Side-chain replacements in a minibinder against a DUF1566 domain

The site on this DUF1566 domain-containing protein from Betaproteobacteria posed a mixed chemical problem: its strands and loops placed charged and polar side chains beside aromatic rings, so a binder had to cover nonpolar surface while satisfying hydrogen bonds. All structures, and all verdicts on binding, came from computation rather than measurement.

Target sequence: MGTLIKLLVVVAVAFGGWKIWQHKHKAVAHTFEVHGGEAYDAATNLTWKRCQVGQTYTGSGCEGGEPGYKWDVAQRTGDSTWRVPTEKEMATLIDPDKVDKGISPAIDNTVFPRIAISTPPFWTSSHSSGASAWYARFNKGSEGMGSEPGMYRQTEWNDYGVILVRDGR

Starting binder, a 74-residue helical protein: DLGKEWLKRIQAAIPNPTDADNEALIQFYDQYEKGGGDAKSLIKNLETLKKLLAKYPDAVKTIDEAIAEAKALQ

Folding the sequences together gives this model.
Amino acid sequence: MGTLIKLLVVVAVAFGGWKIWQHKHKAVAHTFEVHGGEAYDAATNLTWKRCQVGQTYTGSGCEGGEPGYKWDVAQRTGDSTWRVPTEKEMATLIDPDKVDKGISPAIDNTVFPRIAISTPPFWTSSHSSGASAWYARFNKGSEGMGSEPGMYRQTEWNDYGVILVRDGR
Amino acid sequence: DLGKEWLKRIQAAIPNPTDADNEALIQFYDQYEKGGGDAKSLIKNLETLKKLLAKYPDAVKTIDEAIAEAKALQ
């Protein structure tokens, strides 16, 4: 009796927790000031690199690859100025209107011009616990429940990309 | 650590894991870690994970191997 009920509760709590998290990350009204390869967001007081790690801003877009990093290596891709964003900071980049309309990628493609429907997910600096950390997906995931763009946990030995951020203008 | 090694092996035994599958794997490891990593806690958490991943025969086989190994350590 208890084992089957516990299994159903565990699955329901996991799915419900993901759904609640998705709904709590409401729209942020971005006011991006684009300056070359950087974009200042007045809504969050954060400046983003417009090109992911491994790419170079060319004046018209981002050139380079889409390298993936295991989570611990991802944390070392920044420098004294640029850092890996937290889960909360990265979540602000997900465009909830695009999610609701089924548009991918669910991010501002004018500000982040290279992020496409084929672009792999991105790590955050937020370690979840044990062997996992939070990442962002701007595209629909694999089939099944929880396939929408959003914030998810993954084992730290998976390879994901990095978008760097800094505080302030 | 032995829990991370089995987590990797079980995850590898799932073709095209869904987000729910990955969440179940992560929750298994989290509960194993909270339980101090002892063999009794490992077996309990593996039995729960096996039920959640029952639709993946290779994952079930891998989990049964992990359970047998954990029992041998007791």

Binder helix 1 lay against target Ala131 and the Gln154–Trp157 stretch, while helix 2 ran past target Tyr152, Arg153 and the Ser129–Ser132 segment. Each variant was built on the current lead, initially this design. Replacements always refer to the binder.

(1) Against the starting design, p.Lys4Tyr, p.Asp19Trp, p.Gln27Val and p.Asp30Ser were predicted to leave a poorer binder. Tyr4 gained contacts with target Glu156 and Trp157, but the pose shifted and the salt bridges from positions 19 and 30 to target Arg137 and Arg153 disappeared. Those losses may have outweighed the gains.

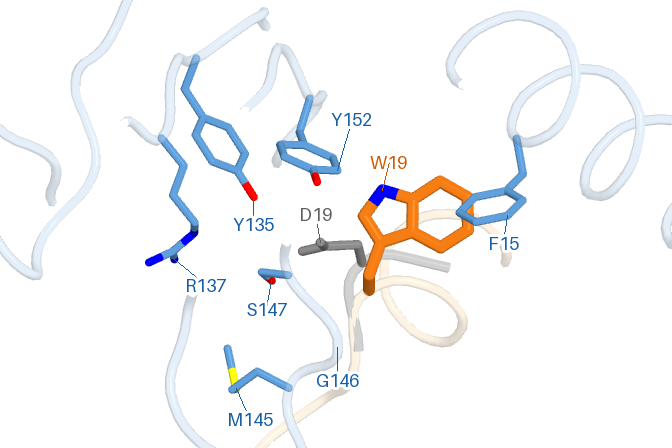
Position 19 in p.Asp19Trp near target Phe15, Arg137 and Tyr152, with the old side chain gray, the new one orange and target residues blue. Only one of the repeated predictions is pictured each time, with dashes for its possible hydrogen bonds; the discussion ignores those that don't recur across predictions.

(2) Given p.Gln11Glu, p.Asn22Ser, p.Thr48Asn and p.Thr62Ala, the binder was expected to bind far worse. It could not be placed reliably. Of the replaced residues, only Gln11 had been closely engaged, hydrogen bonding to target Gln154, Thr155 and Trp157, which made it the main suspect.

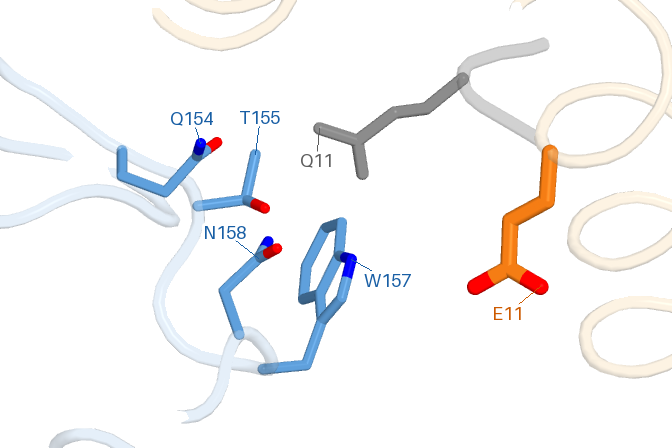
The p.Gln11Glu replacement, overlaid on the earlier pose, beside target Gln154, Thr155 and Trp157.

(3) The modelled interface with p.Asp19Gln was better than that of the current lead. Gln19 gave up the salt bridge to target Arg137 but kept the packing against Gly146 and Tyr152, adding hydrogen bonds to Tyr135 and the Arg153 backbone. A longer, neutral amide apparently suited this aromatic patch. This variant became the lead.

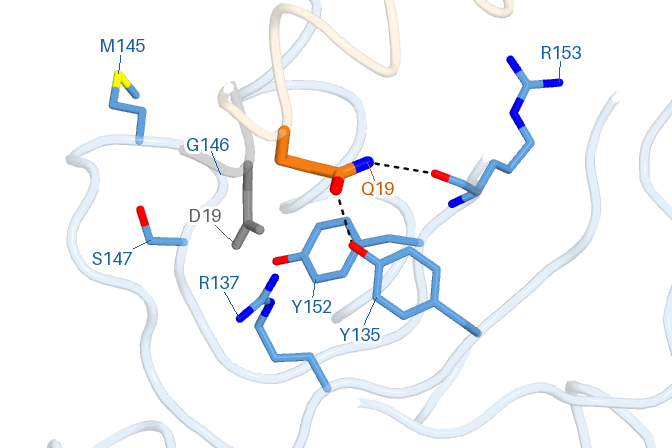
The p.Asp19Gln replacement among target Tyr135, Arg137, Tyr152 and Arg153.

(4) For p.Thr18Ile, p.Ile26Asp, p.Glu33Trp and p.Leu52Met, the computed reading was a large loss in affinity. No dependable binding mode emerged. Ile26 had rested on target Ser132, Arg153 and Gln154, where burying a carboxylate would plausibly be costly; the other replaced residues had been peripheral.

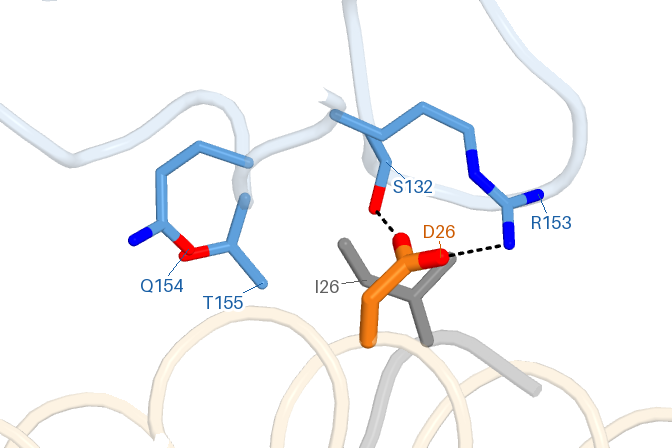
The p.Ile26Asp replacement with target Ser132, Arg153 and Gln154.

(5) Relative to the lead, p.Gln11Tyr, p.Thr18Asn, p.Gln19Asn and p.Lys51Asp were predicted to make a much poorer binder. Tyr11 traded the glutamine's hydrogen bonds for one to target Asn158. Asn19 still touched target Gly146 and Tyr152 but lost its bonds to Tyr135 and Arg153, perhaps because it was too short.

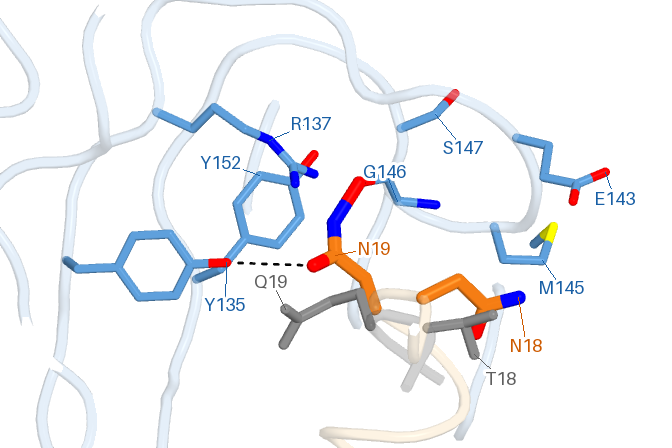
The p.Gln19Asn and p.Thr18Asn replacements near target Tyr135, Glu143 and Tyr152.

(6) With p.Pro17His, p.Glu23Tyr, p.Ile26Glu and p.Gln27Tyr, the binder was expected to hold the target far less well. Its position became uncertain. The set removed the Glu23 salt bridge to target Arg153 and again charged position 26; either could have contributed.

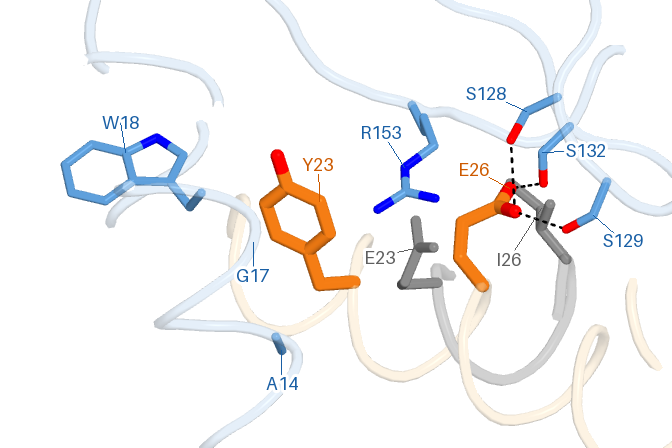
The p.Ile26Glu and p.Glu23Tyr replacements near target Ser132 and Arg153.

(7) The interface with p.Glu23Lys, p.Tyr29Gln, p.Asp30Gln and p.Lys51Phe was computed to be far worse than the lead's. No convincing complex formed. Both acids paired with target Arg153 were gone, one exchanged for a potentially repelling positive charge, as was the ring covering target Gly130 and Ala131.

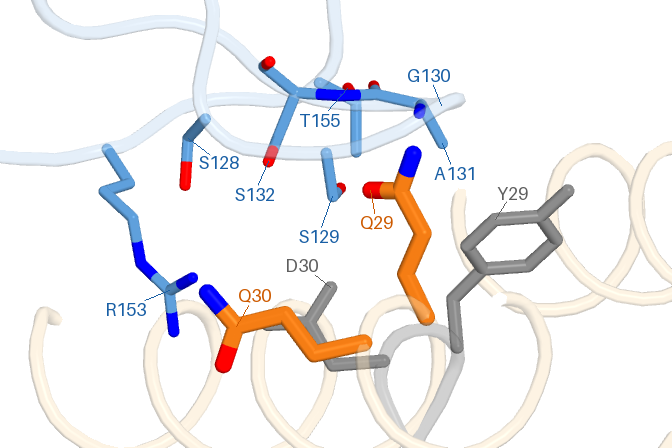
The p.Tyr29Gln and p.Asp30Gln replacements, overlaid on the earlier pose, by target Ser129, Gly130, Ala131 and Arg153.

(8) The forecast for p.Thr18Asp, p.Gln19Asp, p.Asn22Ser and p.Ile26Val was a steep drop in affinity. Asp19 recovered its salt bridge to target Arg137, Ser22 bonded to target Gln154, and Val26 kept the isoleucine's partners. However, the binder shifted, and its Gln11 lost the bond to target Gln154 and the packing on Thr155. Local gains seemingly came at the expense of helix 1.

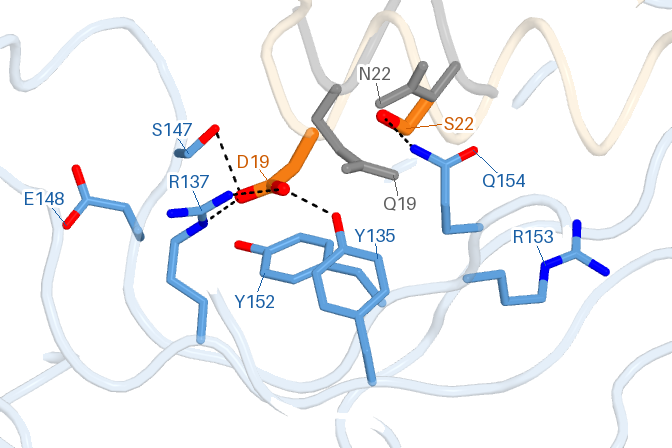
The p.Gln19Asp and p.Asn22Ser replacements near target Tyr135, Arg137, Ser147 and Gln154.

(9) Against the current lead, p.Asn22Ile was predicted to yield a far poorer binder. The variant had no reliable placement. Asn22 had only grazed target Gln154, so the contacts did not explain the result.

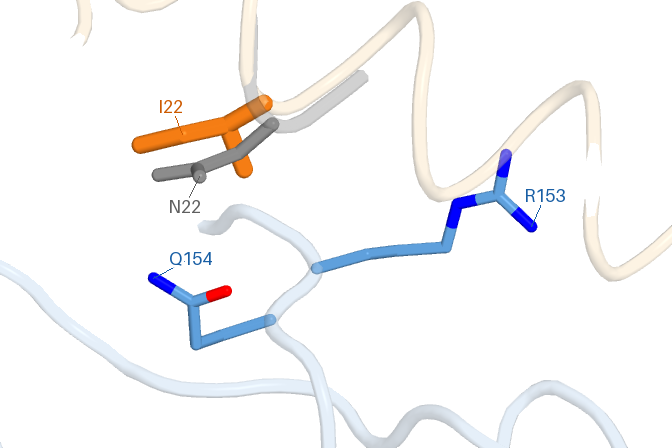
The p.Asn22Ile replacement, overlaid on the earlier pose, beside target Arg153 and Gln154.

(10) Given p.Gly3Ala, p.Ala20Gly, p.Asn22Ile and p.Gln27Asn, the binder was expected to bind better. Ile22 now packed against target Gln154, and Asn27 hydrogen bonded to target Arg153, which Gln27 had merely brushed. Gly20 lightly touched target Met145, while Ala3 made no lasting contact. Because Ile22 had fared badly alone, its effect seemed to depend on its companions, and no single replacement could be credited. All four were carried into the new lead.

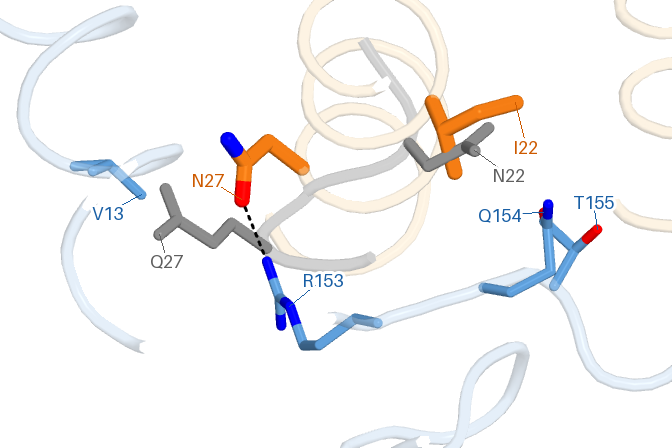
The p.Gln27Asn and p.Asn22Ile replacements with target Arg153 and Gln154.

(11) The predicted interface with p.Glu23Val was far worse than that of this lead. The model could not settle on a pose. Valine had no charge to pair with target Arg153, suggesting that the salt bridge helped anchor helix 2.

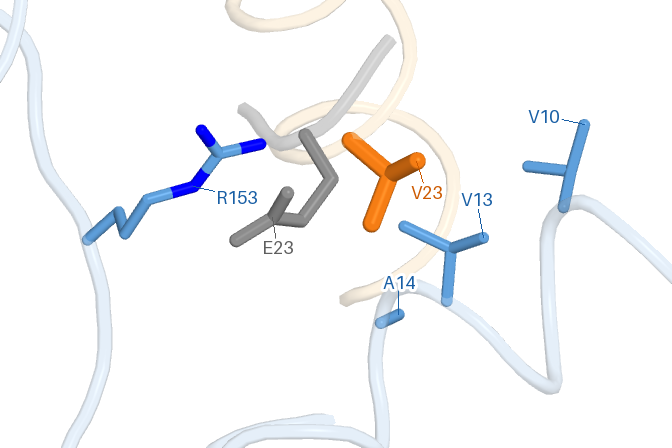
The p.Glu23Val replacement, overlaid on the earlier pose, near target Val13 and Arg153.

(12) For p.Gln11Glu alone, the computed reading was a large loss in affinity. Again no trustworthy complex resulted. Glutamate matched glutamine in size but was charged and lacked the amide hydrogen-bond donor, probably disrupting the network with target Gln154, Thr155 and Trp157. This replacement could have accounted for variant 2.

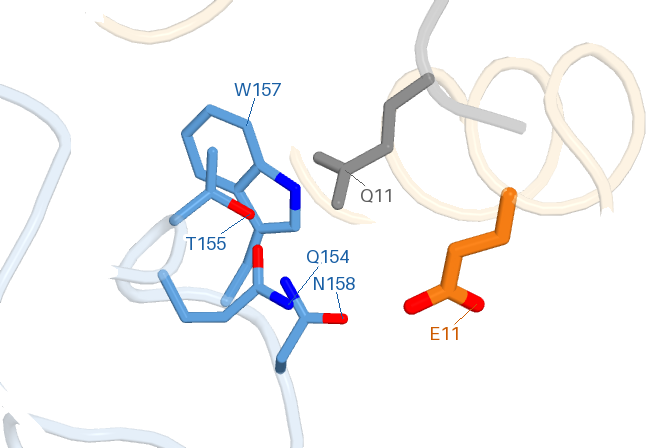
The p.Gln11Glu replacement, overlaid on the lead's pose, among target Gln154, Thr155, Trp157 and Asn158.

(13) Compared with the lead, p.Gly20Tyr was predicted to leave a much poorer binder. Its docking was unresolved. Earlier leads had carried only alanine or glycine here, close to target Met145, so a bulky ring may have lacked room.

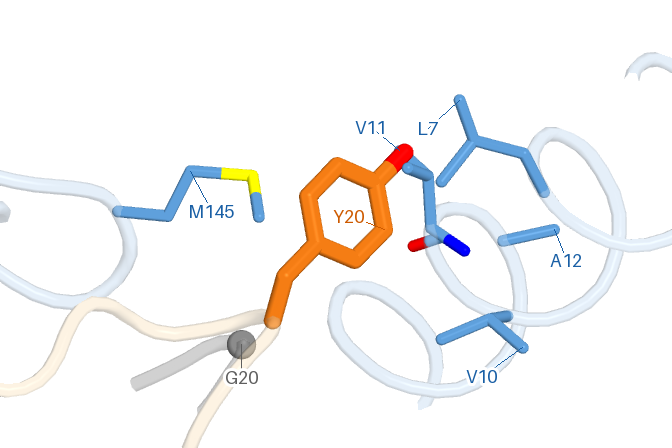
The p.Gly20Tyr replacement, overlaid on the earlier pose, near target Val10, Val11 and Met145.

(14) With p.Asp30Leu, the binder was expected to bind far more weakly. No credible arrangement was found. Leucine, though similar in shape to aspartate, could supply neither the hydrogen bond to target Ser129 nor the salt bridge to Arg153.

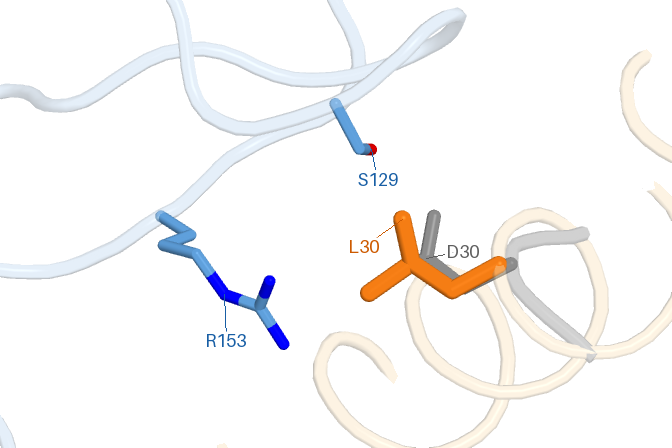
The p.Asp30Leu replacement, overlaid on the earlier pose, beside target Ser129 and Arg153.

(15) The modelled interface with p.Glu23Trp fell far below the lead's. The binder's placement was again indeterminate. A large aromatic residue did no better than valine, pointing to the charge pairing with target Arg153 as the likely requirement.

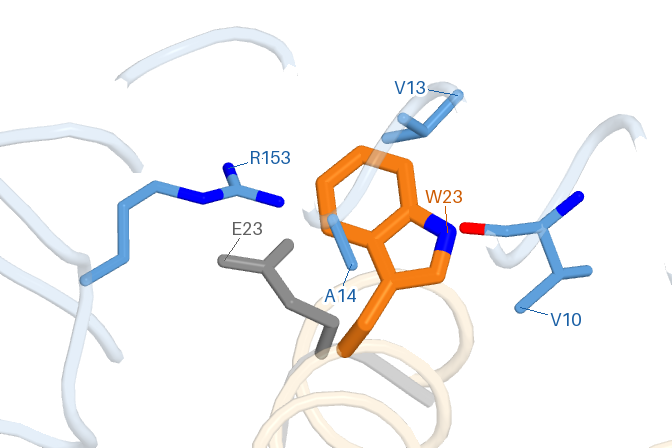
The p.Glu23Trp replacement, overlaid on the earlier pose, near target Ala14 and Arg153.

(16) The forecast for p.Asp30Glu was no real difference in affinity. Glu30 kept the salt bridge to target Arg153 and rested against Ser129 without hydrogen bonding to it. Charge therefore appeared to matter more than length or that bond. The lead retained Asp30.

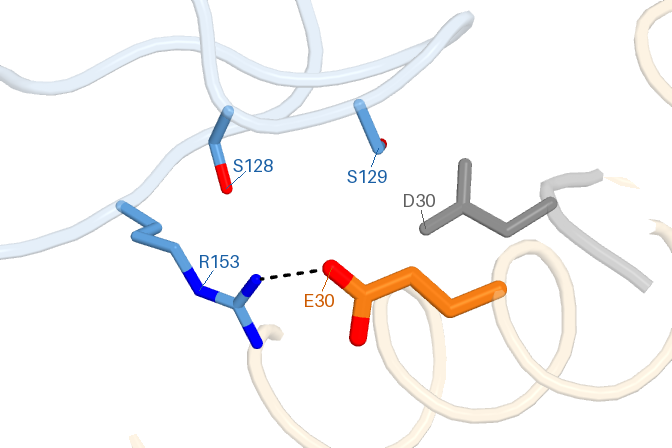
The p.Asp30Glu replacement with target Ser129 and Arg153.

(17) Against the current lead, p.Lys4Glu, p.Leu7Phe, p.Gln11Lys and p.Glu33Asp were predicted to give a far poorer binder. No pose was well supported. Lys4 had come to pair with target Glu156, which a glutamate would be expected to repel. Leu7, which lay against target Trp157, and the hydrogen-bonding Gln11 changed too, so the cause could not be isolated.

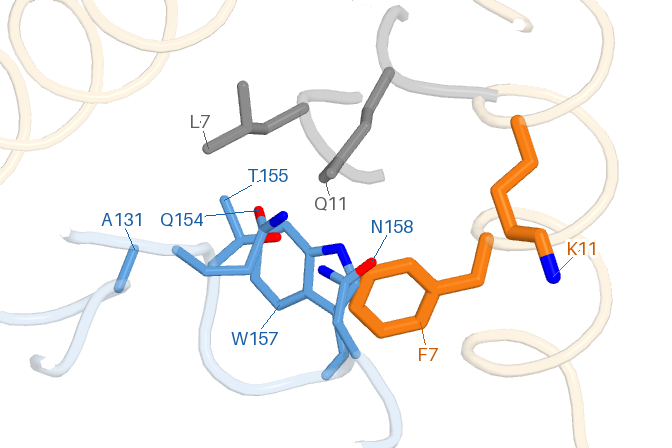
The p.Gln11Lys and p.Leu7Phe replacements, overlaid on the earlier pose, near target Gln154, Thr155 and Trp157.

(18) Given p.Lys4Arg, p.Asn27His, p.Tyr29Phe and p.Glu33Asp, the binder was expected to bind worse. Arg4 preserved the bonds to target Glu156 and the Gly130 backbone, and Phe29 still covered target Gly130 and Ala131. His27, however, lost the hydrogen bond to target Arg153 and lay against target Leu7, Val10 and Val11. Binder helix 3 also gained contacts with that hydrophobic N-terminal segment, apparently without compensating.

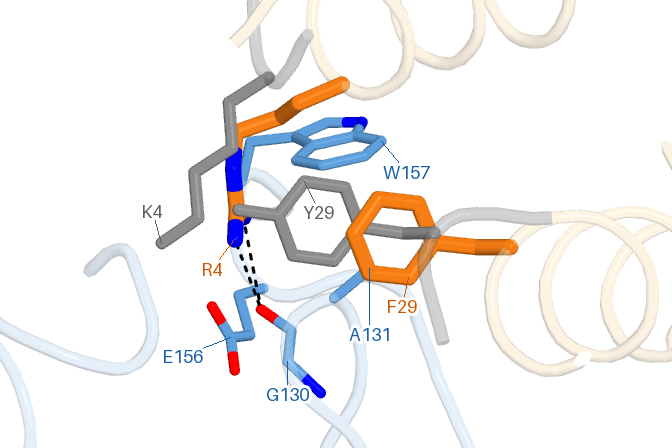
The p.Lys4Arg and p.Tyr29Phe replacements with target Gly130, Ala131, Glu156 and Trp157.

The best design overall was variant 10, carrying p.Gly3Ala, p.Asp19Gln, p.Ala20Gly, p.Asn22Ile and p.Gln27Asn. Its interface was modelled with confidence, and it was predicted to bind far better than the starting design.

Final sequence: DLAKEWLKRIQAAIPNPTQGDIEALINFYDQYEKGGGDAKSLIKNLETLKKLLAKYPDAVKTIDEAIAEAKALQ

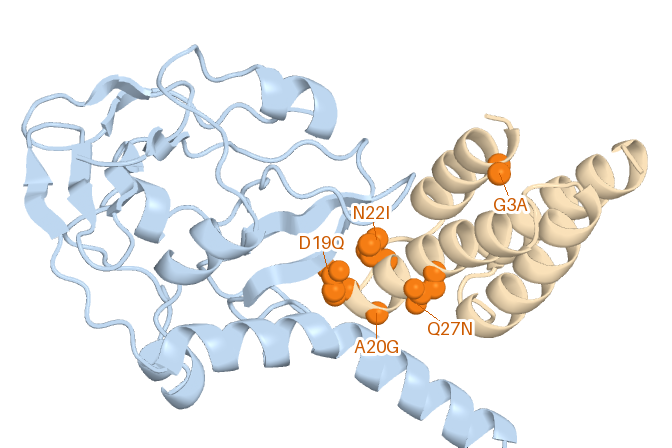
The final complex, with the target pale blue, the binder pale orange and side chains differing from the start as orange spheres.

The predictions favored a binder that surrounded target Arg153, with glutamate at position 23, either acid at 30 and, less certainly, asparagine at 27. They also favored glutamine at 11, bonding to target Gln154, Thr155 and Trp157, and at 19, reaching target Tyr135 and the Arg153 backbone. Evidence from combined replacements was weaker, but supported a positive charge at 4 for target Glu156, leucine at 7 against Trp157, a nonpolar residue at 26 and a ring at 29 over Gly130 and Ala131. Isoleucine at 22 was favored only alongside the other changes of variant 10. The changes to avoid, by these predictions, were removing either acid from target Arg153, charging position 11 or 26, and adding bulk at 20.